Designing a nanobody against an HxlR-type helix-turn-helix protein

A hydrophobic patch bordered by arginines poses two problems at once: a binder has to cover the nonpolar surface closely, and it has to accommodate the positive charges beside it. Such a site, spread over helices, strands and loops, was the target here, on an HTH hxlR-type domain-containing protein from Actinomycetota. The binder was a nanobody (VHH).

Target sequence: MPPGTLAQRLVELERRYAVSILYASYEGCTRFNEFQQALGEIPPGTLVQRLVELERAGVLRREVRDARPPLVEYVLTGDGLRLRSVVDALAVWARA

Starting nanobody: EVQLVESGGGLVQAGGSLRLSCVASGITGLRIEIAWYRQPPGNERDWVATIFLDDTFYADSVKGRFTVSRDNAKNTLYLQMNSLEPEDTATYYCWDDDLEIWGQGTLVTVSS

Folding the sequences together gives this model.
Amino acid sequence: MPPGTLAQRLVELERRYAVSILYASYEGCTRFNEFQQALGEIPPGTLVQRLVELERAGVLRREVRDARPPLVEYVLTGDGLRLRSVVDALAVWARA
Amino acid sequence: EVQLVESGGGLVQAGGSLRLSCVASGITGLRIEIAWYRQPPGNERDWVATIFLDDTFYADSVKGRFTVSRDNAKNTLYLQMNSLEPEDTATYYCWDDDLEIWGQGTLVTVSS
Repeated sequence: MPPGTLAQRLVELERRYAVSILYASYEGCTRFNEFQQALGEIPPGTLVQRLVELERAGVLRREVRDARPPLVEYVLTGDGLRLRSVVDALAVWARA
Repeated sequence: EVQLVESGGGLVQAGGSLRLSCVASGITGLRIEIAWYRQPPGNERDWVATIFLDDTFYADSVKGRFTVSRDNAKNTLYLQMNSLEPEDTATYYCWDDDLEIWGQGTLVTVSS
């Protein structure tokens, strides 16, 4: 089992905007401004905090690509990819 | 209207130091990514340093000599330039990636 209880594992997904950020990530968003545009009304400071939390939860990983200037990206981890089916199920339910 | 205004450029001897400032007016939000670029005479604008949130990044040619920082209360971005070389001669510009705007530039001339 991963470290911690089920509740501890889920706490980051229960944060406001967390599932929406994951949905945007599955749609291809990696850069901060892409997430900001996709979510629209999320305050920038909240978006920063959620991305940090999702990284700490092992769902996203921040990568710095070698470029001029460097590109900072938030990419899905293996654990993040495994959550795709959960987010897809929520999307199916929400459309019903 | 949002504007970026650079200052602090001038003439300095090789080995010297300068501190550039970039003041943003008409802005009051969290700024995620802000940067310094420079354009040497007759050349393209080239990246120098970036602040992304609390992280800093530098072009290889300036690492160890230049330090970028900011004061969010004053909406000011700084570039501390030490151990200046004649190759650092350029017009220095600040860039706000969130707003996609440039400042007007400040000229730095480093003499041998």

All structures and effects of mutations came from computation, and none was measured experimentally. Residues are numbered sequentially along each chain, not by an antibody scheme.

In the starting model, the nanobody's CDR1 placed L30 on target P44 and I32 on target F32. In CDR2, F52 rested on target V72, L53 on target V48, and F57 on target V64, P70 and V72. Framework W47 lay along the target loop of R68, P69 and P70. Binder E33, D46 and D55 formed salt bridges with target R31, R68 and R62, respectively.

Every mutation was in the nanobody. Each variant was built from and compared with the template, the best design so far, which at first was the starting sequence.

1. E33Q/F52E/F57Y altered the acid paired with target R31 and the two rings lying on target V64, P70 and V72. Predicted affinity was much lower, and no reliable binding mode emerged. Placing a carboxylate on a nonpolar surface was a plausible cause, but the three effects could not be separated.

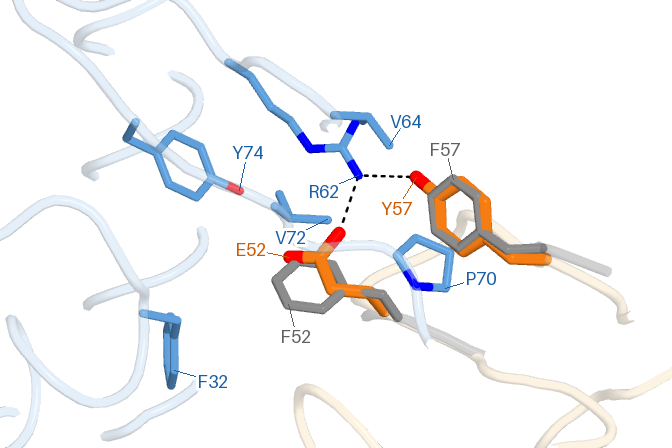
F57Y and F52E are shown with old side chains in gray, new ones in orange, and target F32, R62, V64, P70, V72 and Y74 in blue. These views use one predicted model apiece and draw its polar contacts as dashes; a bond that most other predictions lack is treated as absent in the text.

2. I32V/F52V/E100Q shrank the residues touching target F32 and V72 and neutralized a CDR3 glutamate that had no stable contact. This variant had far lower predicted affinity and an uncertain position on the target. Valine may have been too small to replace the ring at binder position 52.

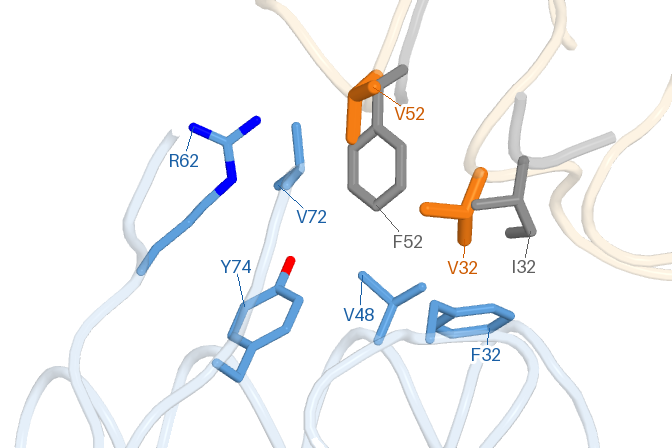
F52V and I32V appear with target F32, V48, R62, V72 and Y74.

3. E33K/L53I/D55F replaced the acids bridging to target R31 and R62, along with the leucine on target V48. Predicted affinity dropped sharply, and the complex could not be modelled with confidence. Losing two salt bridges while bringing a lysine toward an arginine probably contributed.

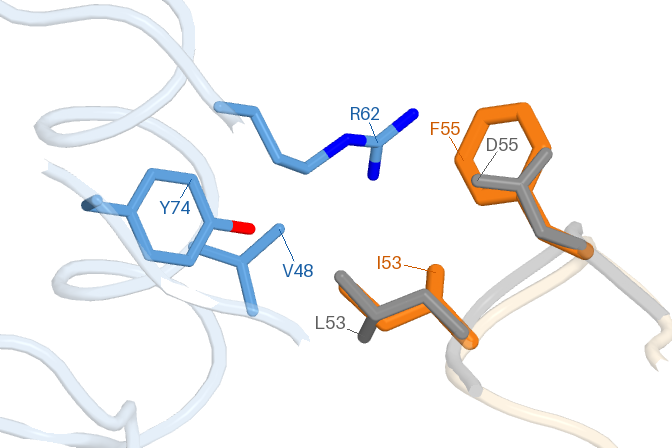
L53I and D55F are overlaid on the template's pose beside target V48, R62 and Y74.

4. F52W/F57H/D97S changed both rings contacting target V72, plus a CDR3 aspartate that grazed target R31. The result was a much lower predicted affinity, with no trustworthy contacts to inspect. Tryptophan may have been too bulky, or histidine too polar, for the target's valines and proline.

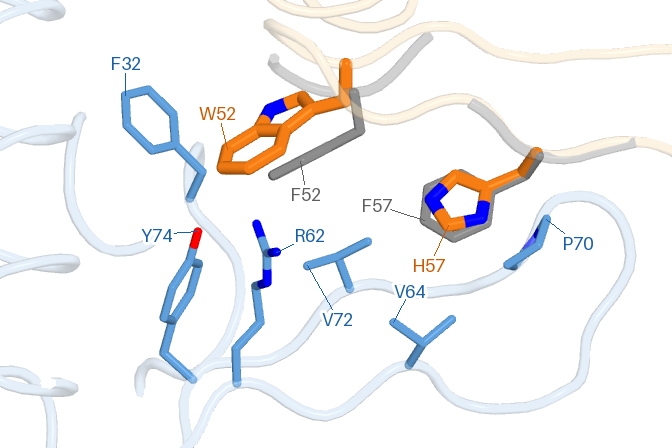
F52W and F57H, placed on the template's pose, are drawn with target F32, R62, V64, P70, V72 and Y74.

5. I32R/D55N/F57V affected the contact with target F32, the salt bridge to target R62 and the ring over target V64, P70 and V72. Predicted affinity was far lower, and the nanobody found no settled orientation. Added charge at a nonpolar contact, a lost ion pair and a smaller side chain could each have been costly.

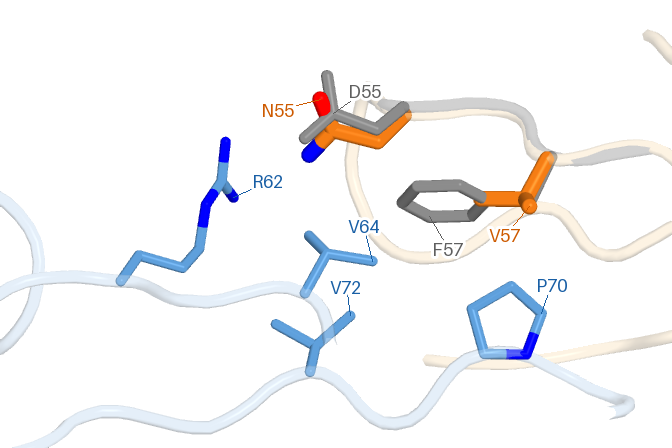
F57V and D55N are superimposed on the template's pose near target R62, V64, P70 and V72.

6. D98Q replaced a CDR3 aspartate that had no consistent partner on the target. Predicted affinity was higher, and this variant became the template. Binder Q98 lay against target N33 and hydrogen-bonded to it, while neighbouring binder D97 gained hydrogen bonds to the same asparagine, including through backbone. Glutamine is longer than aspartate and can donate as well as accept hydrogen bonds, which likely helped CDR3 engage this helix.

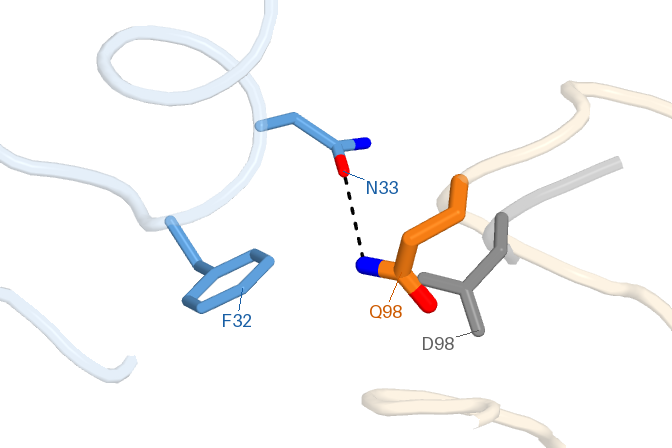
D98Q is shown next to target F32 and N33.

7. I32V removed a methyl group from the CDR1 residue resting on target F32. Predicted affinity was essentially unchanged, so the template was kept. Valine preserved the contact, while binder Q98 traded its interactions with target N33 for packing against target F32. Either branched side chain apparently sufficed here.

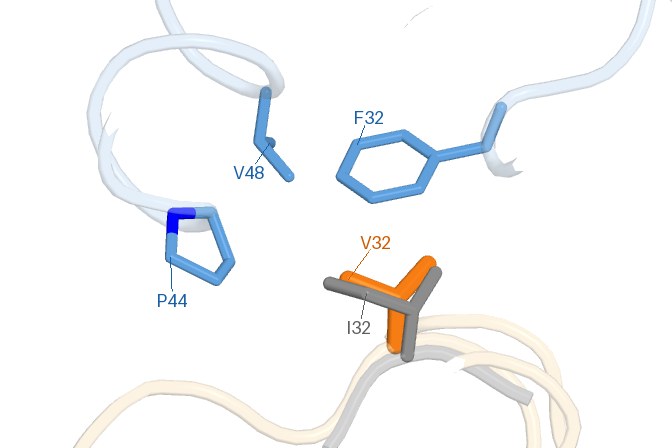
I32V is drawn with target F32, P44 and V48.

8. F52L exchanged the ring on target V72 for an aliphatic side chain. This mutation alone made predicted affinity much lower and left no dependable model of the complex. Since leucine is also hydrophobic, the position seemed to need the size or flat face of phenylalanine.

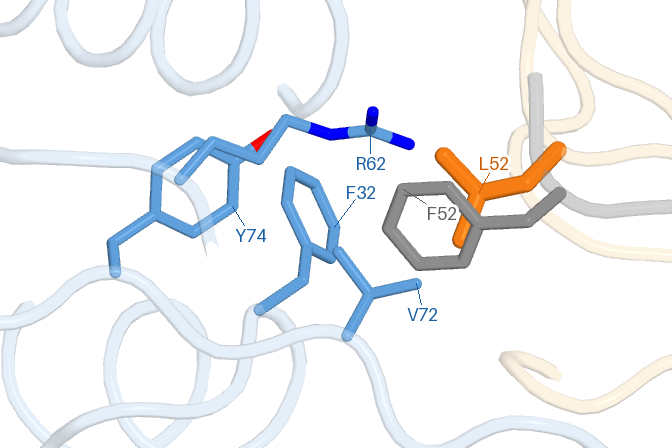
F52L sits among target F32, R62, V72 and Y74.

9. L30D/F52L/L53V changed a leucine that only brushed target P44, G45 and V48 in this template, together with the residues on target V72 and V48. Predicted affinity fell steeply, and the binding geometry was unresolved. F52L had done as much by itself, so little could be inferred about the other two mutations.

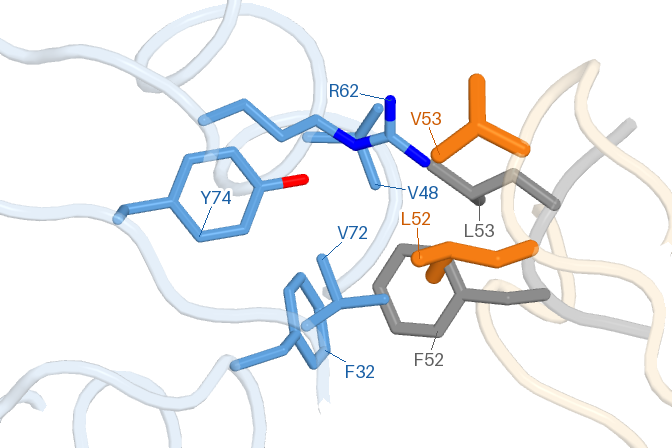
F52L and L53V appear beside target F32, V48, R62, V72 and Y74.

10. I32L/F52W/D55P altered the partners of target F32, V72 and R62. A far lower predicted affinity followed, without a credible bound structure. Proline removed a charge and may have distorted CDR2, while tryptophan may have crowded the space that phenylalanine had filled.

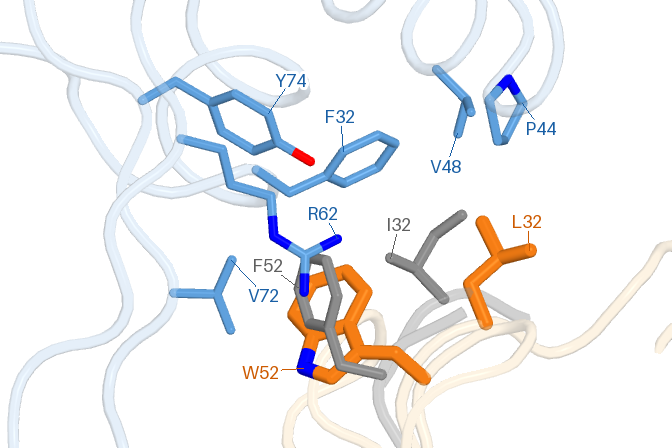
F52W and I32L are laid over the template's pose with target F32, P44, V48, R62, V72 and Y74.

11. L53W enlarged the CDR2 residue lying on target V48. Predicted affinity was lower. Tryptophan still touched that valine, and binder I32 gained contacts with target P44 and V48, but binder Q98 lost its hold on target N33. The larger ring perhaps shifted the nanobody enough to disturb CDR3.

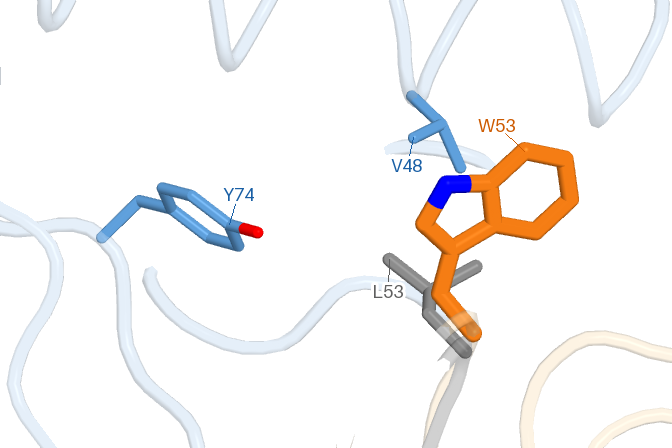
L53W is shown with target V48 and Y74.

12. F52D/L53F/D55E changed the CDR2 residues contacting target V72, V48 and R62. Predicted affinity came out much lower, and no convincing placement was found. An aspartate in place of the ring at binder position 52 was the likeliest culprit, given that even leucine had been a poor substitute.

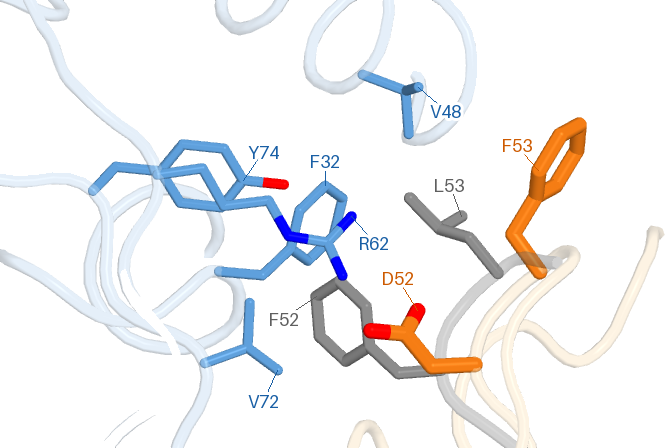
F52D and L53F are mapped onto the template's pose near target F32, V48, R62, V72 and Y74.

13. A59Y put a large ring where a CDR2 alanine had scarcely reached target R68. Predicted affinity stayed about the same, and the mutation was not carried forward. Tyrosine packed against that arginine and hydrogen-bonded to it, so the contacts alone did not explain the lack of benefit.

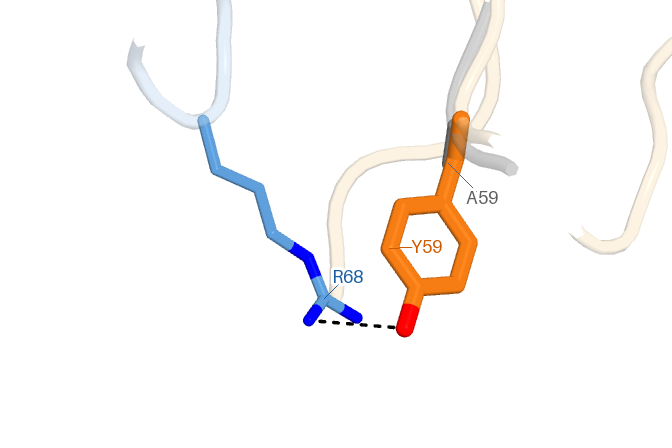
A59Y is drawn beside target R68.

14. L53F substituted a phenyl ring for the aliphatic side chain on target V48. The variant had lower predicted affinity than the template. The ring kept that contact and binder I32 reached target P44 and V48, but binder E33 lost its salt bridge to target R31, and binder Q98 no longer packed against target N33. As with tryptophan, extra bulk here seemed to cost interactions elsewhere.

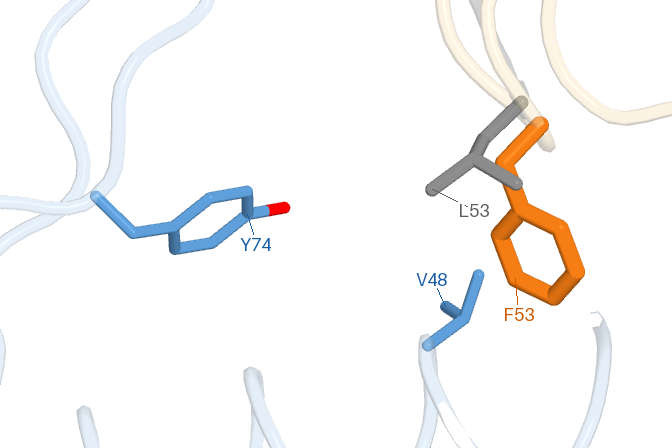
L53F appears with target V48 and Y74.

15. I32L/L53R/F57L changed the residues covering target F32, V48 and the surface of V64, P70 and V72. Predicted affinity was far lower, and the modelled arrangement was unreliable. A charge facing the target's valine or the loss of the ring at binder position 57 could have been responsible.

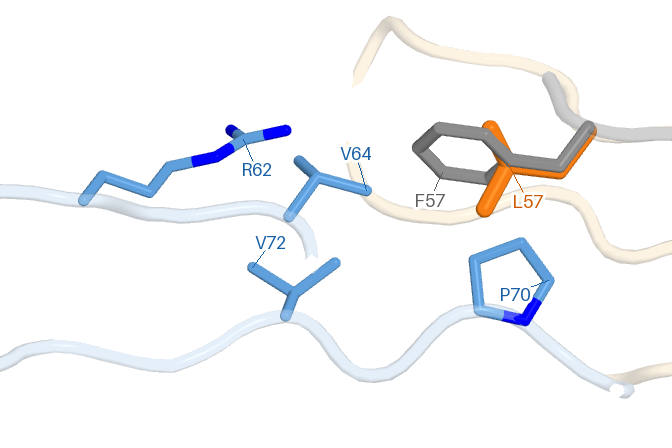
F57L is overlaid on the template's pose with target R62, V64, P70 and V72.

16. I32V/T50M/D97N altered the residue on target F32, a CDR2 threonine in marginal contact with target P69, and the aspartate that in this template formed a salt bridge with target R31 and hydrogen bonds with target N33. Predicted affinity was higher, and all three mutations were kept. Binder V32 stayed on target F32, and binder M50 packed against target P69 and P70. Binder N97 only skimmed its former partners, while binder Q98 moved from target N33 to F32. Methionine's flexible, nonpolar reach over the prolines may have outweighed the lost polar contacts, although T50M and D97N were never tested separately.

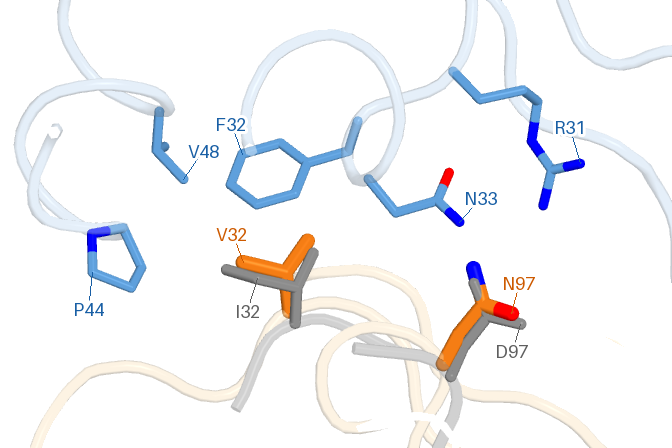
D97N and I32V are shown with target R31, F32, N33, P44 and V48.

The best design was variant 16, carrying I32V/T50M/D97N/D98Q relative to the start. Its predicted affinity was much higher than that of the starting nanobody, and its interface was modelled with moderate confidence.

Final nanobody: EVQLVESGGGLVQAGGSLRLSCVASGITGLRVEIAWYRQPPGNERDWVAMIFLDDTFYADSVKGRFTVSRDNAKNTLYLQMNSLEPEDTATYYCWDNQLEIWGQGTLVTVSS

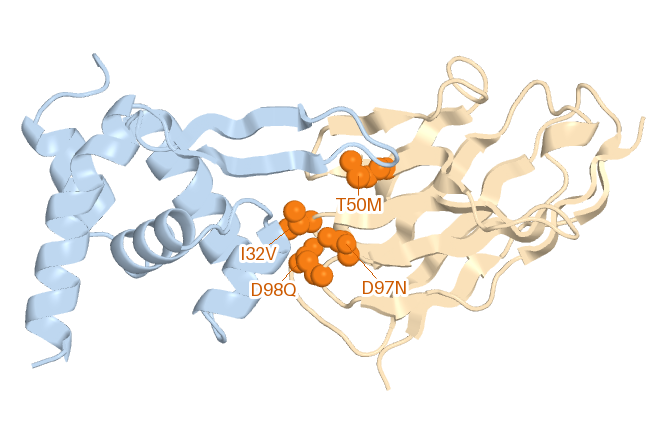
The whole final complex shows the target in pale blue and the nanobody in pale orange, with side chains that differ from the start as orange spheres.

Overall, the predictions favored a closely fitted hydrophobic centre built on CDR2. The clearest preference was for phenylalanine at binder position 52, which in the final model lay against target F32, R62, V72 and Y74. Leucine at binder position 53 suited target V48 better than either aromatic residue tried, and isoleucine or valine at binder position 32 served equally against target F32. Binder F57, W47 and M50 covered the target's proline loop and the adjoining strands, although their individual contributions were not isolated.

Around that centre, the favored designs kept binder acids E33, D46 and D55 opposite target R31, R68 and R62, and carried glutamine rather than aspartate at binder position 98, near target F32 and N33. The predictions argued against replacing binder F52 or putting a large ring at position 53. Less directly, through combined mutations, they also argued against removing the acids at 33 and 55 or bringing charge onto the nonpolar patch. Extra contacts, such as those of binder Y59, did not by themselves ensure higher predicted affinity.